# Nanobody design against a cupin type-2 domain-containing protein

Target, from leotiomyceta (possibly one domain of the protein): MEIPTDQPTEVVVLPANYTSVNPPESFSDSRRGELTWHTLFSTPSTPTSDMSAGIAVCPPRTGRLHQHRHAQAEIYYILEGRGTVAVNGVEHPVEKGCAMFIPGDADHAVINDSEDELKWLYVFPTGAFTDVHYMFSHEAEKAS

Starting nanobody, numbered sequentially rather than by an antibody scheme: EVQLVESGGGLVQAGGSLRLSCVASGITIDTAIMAWYRQPPGNERDWVATIYRKQTMYADSVKGRFTVSRDNAKNTLYLQMNSLEPEDTATYYCWDYLRNIWGQGTLVTVSS

Predicted structure:
């Protein structure tokens, strides 16, 4: 893993308009979902460590992050809208202001059937997103 | 319009030094998150260093030999490269993280 050995000693601040002036990222494979996101912090792109974070957006009615898992636990905080987060097959309705802790290795998915965007902050307990190895359920079935 | 223009590359003997420059226009580098990447011949771009304000980070392969810095008055990012090795041969790019903008690159060749 190509990551720095020194720990950051200063705060990193992104400007308030960061997500509005930059194009979002997306999956090329629609079987992973229909959503976009912006990476906020990830080593080494930002001079940060220990945690990584981003903001995801599921569009109205069609927005999906399909079922997947990874070793790391994850926090979601809902910034806008309402929707459903399924964890290990159990559906949890969410809305603006909800916070979720999703255990490591738990299957989870996000569903937006509402009329509005569903937007959330996600946080991982590892400094680089390249450490997070997503296993989507359709990919795991194929691999087994 | 944001532009990044690298310069300072060239041919140098192993053990030598070079300083690369990246002149920015259309942004103020003082508050930008800036990075140096390098692309060895026939390979992918590799991260070299990142700077934000006073915070710097370096790839293990260059730590102790390379120093990233900036001059806010000249709106210029620098990479000071010391104790150069043939493995440092690459095209070096500067990058503006916030706008995902790259310079054109400057070639560094380190001969043995």
């Amino acid at each position: 893993m190509e990551i720095p050995t020194d720990q950051p000693t200063e705060v990193v601040v992104l400007p308030a308009n960061y997500t509005s002036v930059n194009p979002p990222e997306s999956f090329s494979d629609s079987r992973r979902g229909e959503l976009t996101w912006h990476t906020l912090f990830s080593t080494p792109s930002t001079p940060t460590s220990d945690m990584s974070a981003g903001i995801a957006v599921c569009p109205p009615r069609t927005g999906r992050l399909h079922q997947h898992r990874h070793a790391q636990a994850e926090i979601y905080y809902i910034l806008e809208g309402r929707g459903t987060v399924a964890v290990n097959g159990v559906e949890h309705p969410v809305e603006k202001g909800c916070a979720m802790f999703i255990p490591g290795d738990a299957d989870h998915a996000v569903i937006n059937d509402s009329e509005d965007e569903l937007k959330w902050l996600y946080v991982f307990p590892t400094g680089a997103f390249t450490d997070v190895h997503y296993m989507f359920s359709h990919e795991a079935e194929k691999a087994s | 319009e944001v532009q990044l223009v690298e310069s300072g590359g060239g041919l140098v003997q192993a053990g030598g030094s070079l300083r690369l420059s990246c002149v920015a226009s259309g942004i103020t580098i003082d508050t930008a998150i800036m990075a140096w990447y390098r692309q060895p011949p026939g390979n992918e771009r590799d991260w070299v260093a990142t700077i934000y304000r006073k915070q710097t980070m370096y790839a293990d392969s260059v730590k102790g030999r390379f120093t990233v810095s900036r001059d806010n008055a000249k709106n210029t990012l620098y990479l000071q490269m010391n104790s150069l090795e043939p493995e440092d041969t690459a095209t070096y790019y500067c990058w503006d993280y916030l706008r995902n903008i790259w310079g054109q690159g400057t070639l560094v060749t380190v001969s043995s």

All structures and binding effects here are computed, not measured, and may be mistaken.

## 1. Binder position 97

Annotation for tryptophan in place of Tyr97: predicted to be affinity-reducing. This CDR3 tyrosine rests against target Tyr18, Ser45 and Thr46, hydrogen-bonding to Tyr18 and the backbone of Thr39 and Leu40. The mutant has no reliable placement, perhaps because the larger indole fits poorly. The starting design remains the running best.

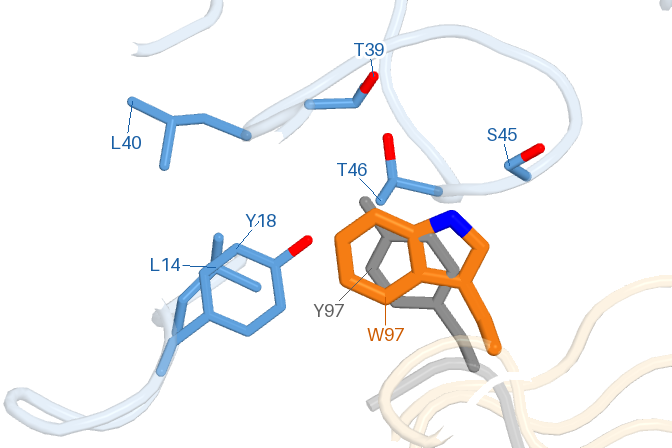
Tryptophan in place of Tyr97 near Tyr18, Ser45 and Thr46, with the old side chain gray, the new one orange and target residues blue. The close-ups each come from a single predicted structure, whose polar contacts are dashed; some don't hold up in repeat predictions, and the text doesn't count them.

## 2. Binder position 98

When alanine in place of Leu98 is introduced into the running best, predicted binding declines. Leucine touches target Pro15 and Tyr18, while its backbone hydrogen-bonds to Asn22. A methyl group probably covers too little of this nonpolar patch, and the binding mode becomes uncertain. Leu98 stays.

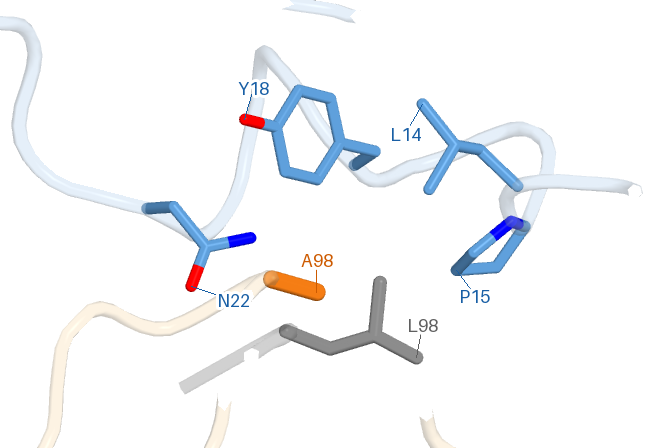
Alanine in place of Leu98, beside target Pro15, Tyr18 and Asn22.

## 3. Binder position 97

Carrying arginine in place of Tyr97, the modelled complex appears less stable than the running best. No dependable arrangement emerges. A flexible, charged chain is likely a poor substitute for a ring between target Tyr18 and Thr46, and the mutation is dropped.

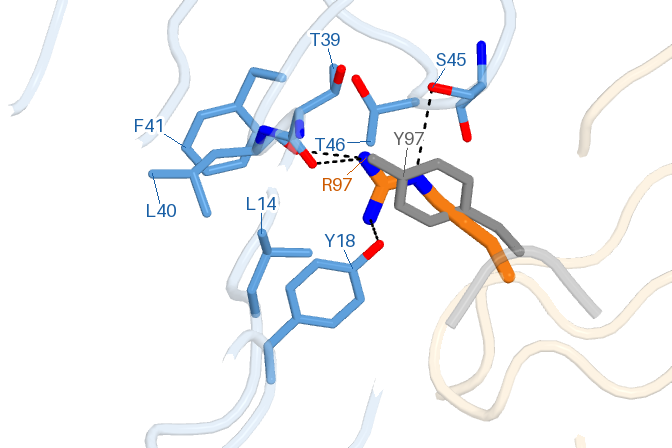
Arginine in place of Tyr97, among target Tyr18, Leu40 and Thr46.

## 4. Binder positions 33, 53, 55 and 97

Annotation for tyrosine in place of Ile33, serine in place of Arg53, alanine in place of Gln55 and phenylalanine in place of Tyr97: predicted to be strongly affinity-reducing. Beforehand, Ile33 touches target Thr46, Arg53 grazes Glu10, and Gln55 hydrogen-bonds to Thr9 and Glu10. The variant cannot be placed reliably, and no single mutation can be blamed. None is kept.

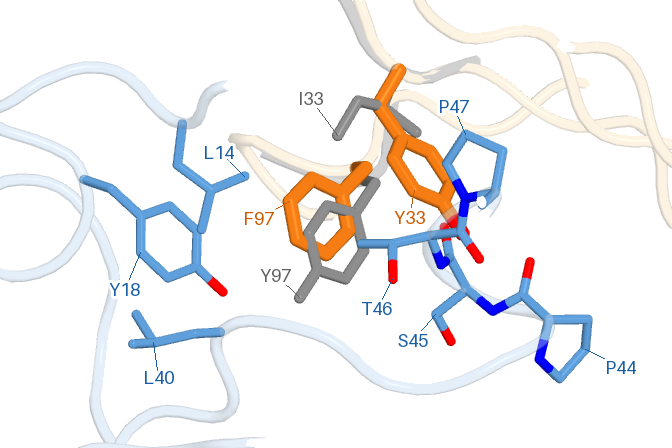
Phenylalanine in place of Tyr97 and tyrosine in place of Ile33, overlaid on the earlier pose near target Tyr18 and Thr46.

## 5. Binder positions 52, 58, 98 and 100

When tryptophan in place of Tyr52, asparagine in place of Tyr58, valine in place of Leu98 and aspartate in place of Asn100 enter the running best, predicted binding declines sharply. Tyr52 lies against target Val12 and Pro47, whereas Tyr58 and Asn100 are peripheral. Resizing the well-engaged residues 52 and 98 may explain the unresolved docking, though neither is isolated. The set is discarded.

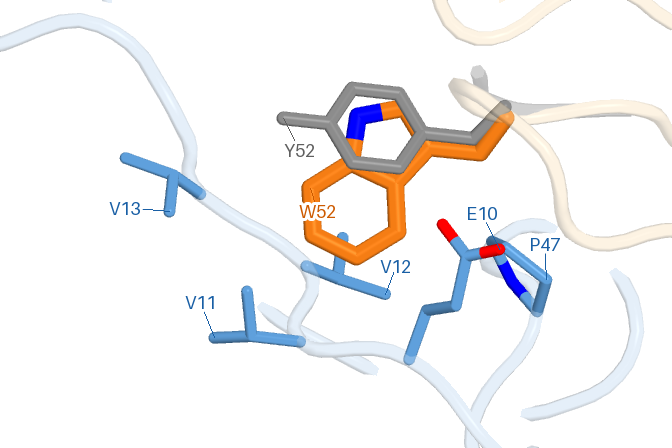
Tryptophan in place of Tyr52, overlaid on the earlier pose near target Val12 and Pro47.

## 6. Binder position 99

Carrying tyrosine in place of Arg99, the modelled complex appears far more stable than the running best. Arginine only brushes target Asn22, but tyrosine settles against Val21. Binder Leu98 now reaches Val21 too, and Tyr97 gains contact with Leu14 and a backbone hydrogen bond to Asn22. The ring seems to seat CDR3 more snugly against the target's helix. This becomes the running best.

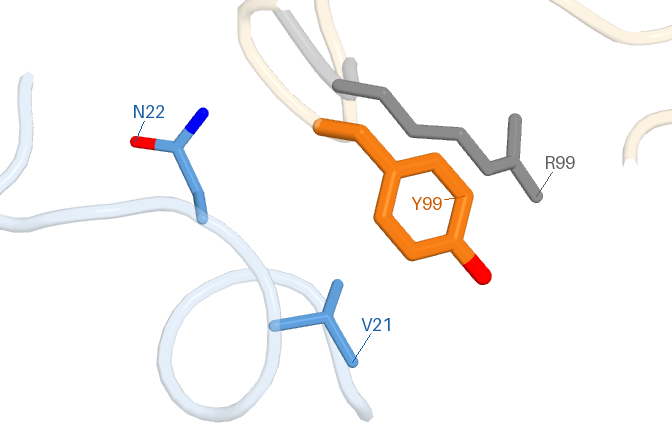
Tyrosine in place of Arg99, beside target Val21 and Asn22.

## 7. Binder position 52

Annotation for serine in place of Tyr52: predicted to be strongly affinity-reducing. The CDR2 ring spans target Val12 and Pro47, nonpolar side chains that small, polar serine probably cannot bridge. The mutant finds no convincing position, so Tyr52 stays.

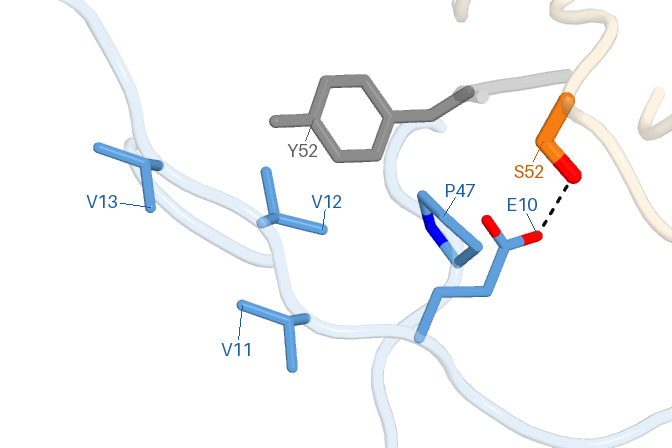
Serine in place of Tyr52, near target Val12 and Pro47.

## 8. Binder position 99

When glycine in place of Tyr99 is introduced into the running best, predicted binding declines steeply. Glycine loses target Val21 and merely skims Asn22. The contacts that binder Tyr97 and Leu98 gained in step 6 also vanish, suggesting that those gains need the ring, beyond simple removal of arginine. Tyr99 is retained.

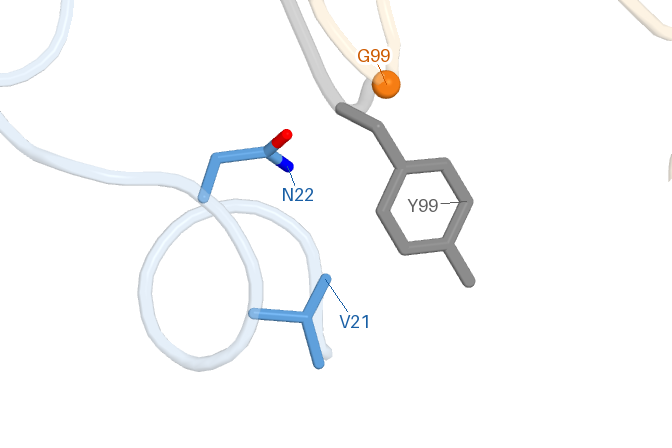
Glycine in place of Tyr99, beside target Val21 and Asn22.

## 9. Binder position 50

Carrying arginine in place of Thr50, the modelled complex appears much less stable than the running best. Threonine hydrogen-bonds to the backbone of target Pro44 and touches Pro47. Arginine is probably too long for such close quarters and leaves the docking uncertain. Thr50 stays.

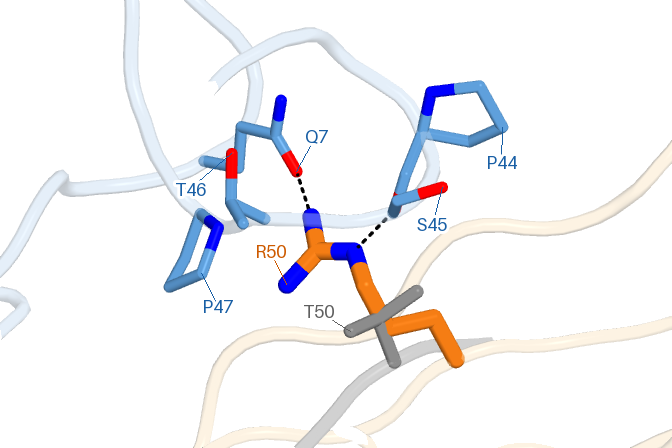
Arginine in place of Thr50, near target Pro44 and Pro47.

## 10. Binder positions 58, 98, 99 and 100

Annotation for tryptophan in place of Tyr58, methionine in place of both Leu98 and Tyr99, and phenylalanine in place of Asn100: predicted to be strongly affinity-reducing. Tyr58 has no lasting contact, but the other three cover target Pro15, Tyr18, Val21 and Pro23. No trustworthy complex forms, suggesting that hydrophobicity alone is insufficient here. All four are dropped.

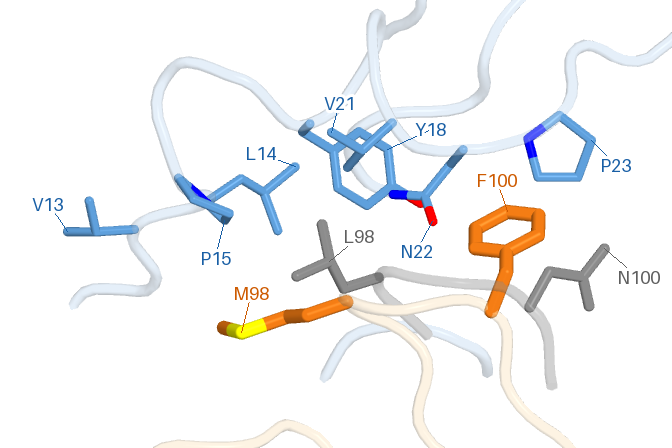
Methionine in place of Leu98 and phenylalanine in place of Asn100, near target Tyr18, Val21 and Pro23.

## 11. Binder position 33

When tyrosine in place of Ile33 is introduced alone into the running best, predicted binding falls markedly. Isoleucine in CDR1 meets target Thr46, where a bulky ring may crowd the loop. The mutant's placement is unreliable, so Ile33 stays. This mutation could have contributed to the result of step 4.

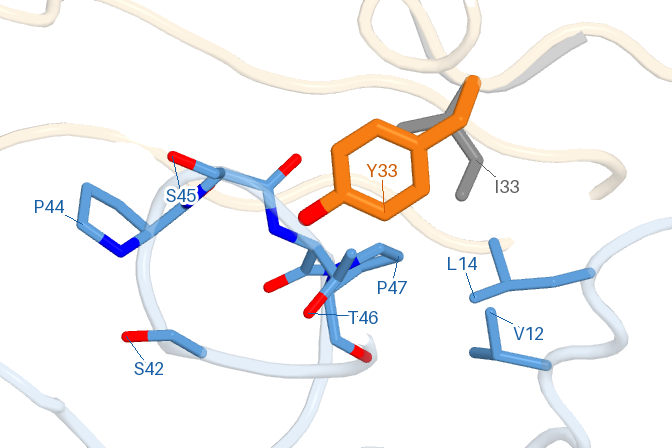
Tyrosine in place of Ile33, overlaid on the earlier pose near target Thr46 and Pro47.

## 12. Binder positions 33, 52, 97 and 100

Carrying proline in place of Ile33, phenylalanine in place of both Tyr52 and Tyr97, and aspartate in place of Asn100, the modelled complex appears more stable than the running best. Pro33 keeps target Thr46 and adds Pro47, Phe52 adds contact with Val13, and Asp100 still touches Pro23. Binder Lys54 also meets target Glu10.

Phe97 gives up the hydroxyl's hydrogen bonds but keeps the ring contacts and the backbone bond to target Asn22, so the hydroxyl appears dispensable in this setting. Credit cannot be divided among the mutations, and all four enter the running best.

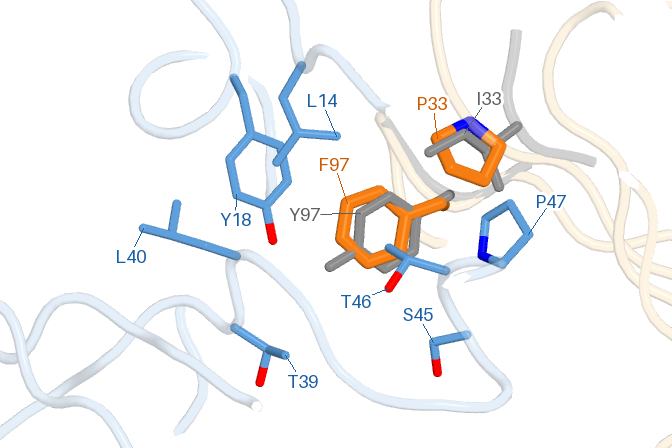
Phenylalanine in place of Tyr97 and proline in place of Ile33, near target Tyr18, Thr46 and Pro47.

## 13. Binder position 99

Annotation for isoleucine in place of Tyr99: predicted to be strongly affinity-reducing. Although hydrophobic, branched isoleucine probably cannot reproduce the broad face that tyrosine offers target Val21. No clear binding mode remains, and the mutation is dropped.

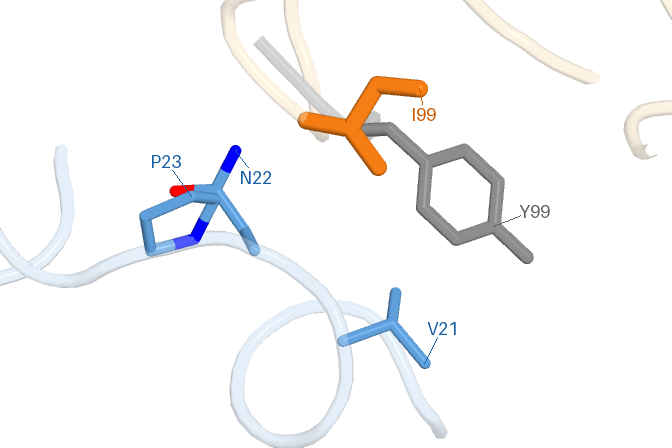
Isoleucine in place of Tyr99, overlaid on the earlier pose near target Val21 and Asn22.

## 14. Binder position 52

When leucine in place of Phe52 is introduced into the running best, predicted binding declines substantially. Phenylalanine covers target Val12, Val13 and Pro47. Leucine keeps the nonpolar character but lacks the flat ring, which may be why the complex is poorly defined. Phe52 stays.

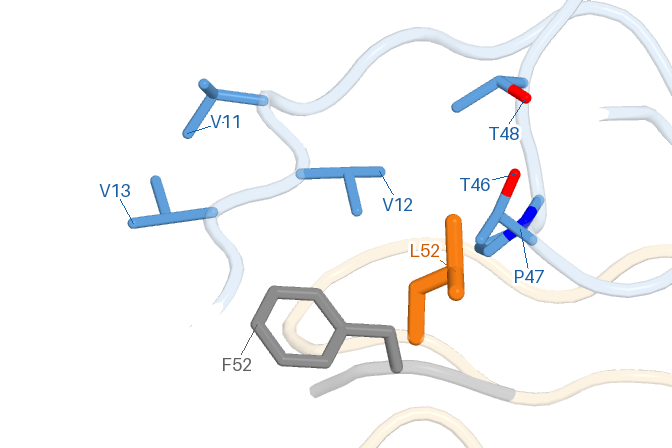
Leucine in place of Phe52, overlaid on the earlier pose near target Val12, Val13 and Pro47.

## 15. Binder position 52

Carrying isoleucine in place of Phe52, the modelled complex appears far less stable than the running best. The docking is again uncertain, reinforcing the inference that the site between target Val12 and Pro47 prefers a six-membered aromatic ring. The running best is unchanged.

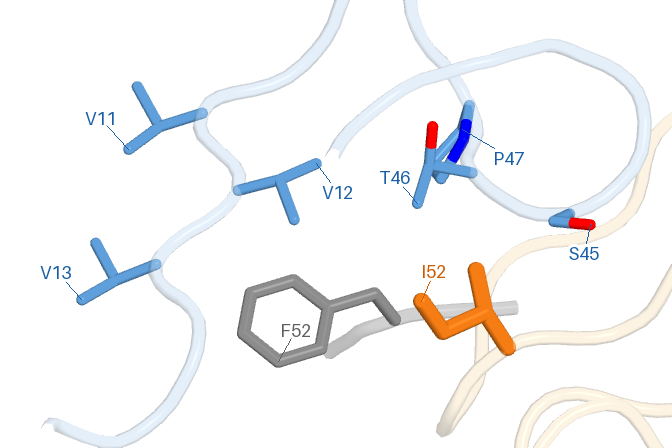
Isoleucine in place of Phe52, near target Val12, Val13 and Pro47.

## 16. Binder position 55

Annotation for tryptophan in place of Gln55: predicted to be strongly affinity-reducing. Glutamine fits among target Pro8, Glu10 and Pro47 and hydrogen-bonds to the backbone of Thr9 and Glu10. A bulky indole is unlikely to mimic that slender amide, and no credible placement results. Gln55 stays.

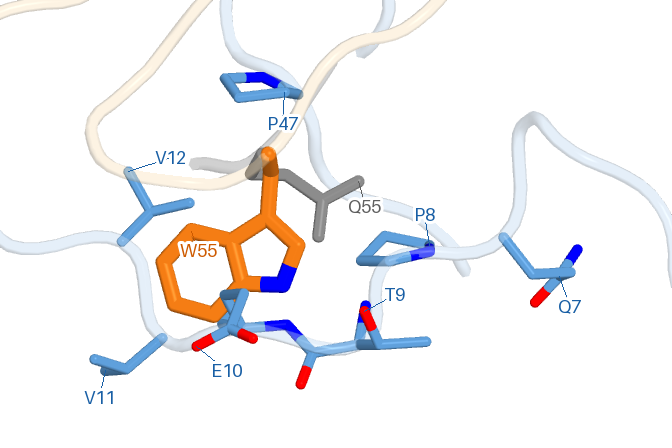
Tryptophan in place of Gln55, overlaid on the earlier pose near target Pro8, Thr9 and Glu10.

## 17. Binder position 28

When aspartate in place of Thr28 is introduced into the running best, predicted binding improves. Neither residue holds a persistent target contact, so direct interactions do not explain the gain. Elsewhere, binder Pro33 now reaches target Leu14 and binder Met57 reaches Thr48, possibly through a small shift in seating. Asp28 is carried forward.

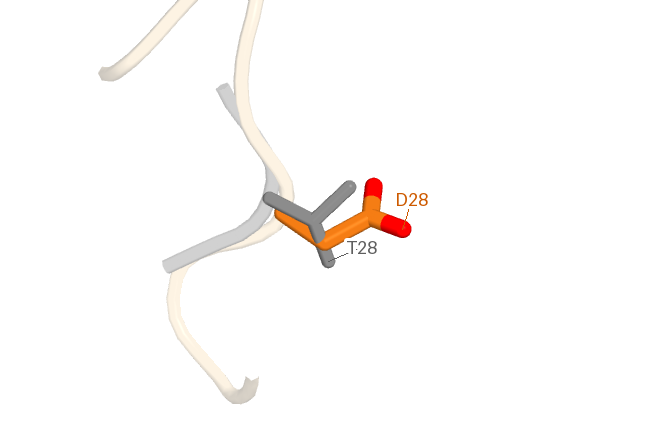
Aspartate in place of Thr28, with no target residue close enough to draw.

## 18. Binder positions 33, 52, 55 and 98

Carrying leucine in place of Pro33, tyrosine in place of Phe52, serine in place of Gln55 and threonine in place of Leu98, the modelled complex appears much less stable than the running best. The variant has no dependable orientation. Tyr52 was accommodated earlier, so likelier causes are crowding near target Thr46, lost reach to the Thr9 and Glu10 backbone, or poorer coverage of Pro15, Tyr18 and Val21. None is isolated or kept.

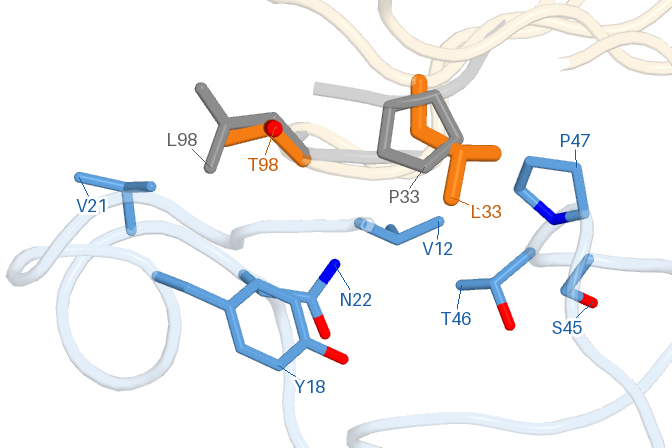
Threonine in place of Leu98 and leucine in place of Pro33, overlaid on the earlier pose near target Tyr18, Val21 and Thr46.

## The final design

The best design overall comes from step 17: EVQLVESGGGLVQAGGSLRLSCVASGIDIDTAPMAWYRQPPGNERDWVATIFRKQTMYADSVKGRFTVSRDNAKNTLYLQMNSLEPEDTATYYCWDFLYDIWGQGTLVTVSS

It carries Asp28, Pro33, Phe52, Phe97, Tyr99 and Asp100. Its interface is modelled with confidence, and it is predicted to bind far better than the starting nanobody.

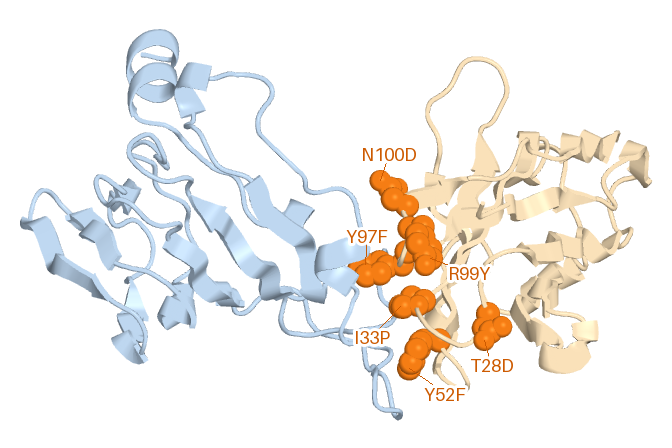
The final complex, with the target pale blue, the binder pale orange and side chains that differ from the start as orange spheres.

## What this target wants

In CDR3, the predictions favor phenylalanine or tyrosine at 97 against target Tyr18 and Thr46, leucine at 98 across Pro15, Tyr18 and Val21, and tyrosine at 99 on Val21. In CDR2, they favor phenylalanine or tyrosine at 52 between target Val12 and Pro47, with Thr50 and Gln55 hydrogen-bonding to the target backbone. CDR1 position 33 suits a compact nonpolar residue such as proline, and aspartate at 28 seems to help indirectly. Binder Trp47, Met57, Trp95 and Lys63, which forms a salt bridge with target Asp6, also line the interface but are never varied.

The predictions disfavor bulky replacements at 33, 50 and 55, tryptophan or arginine at 97, a shortened side chain at 98, and loss of the ring at 52 or 99, even to another hydrophobic residue.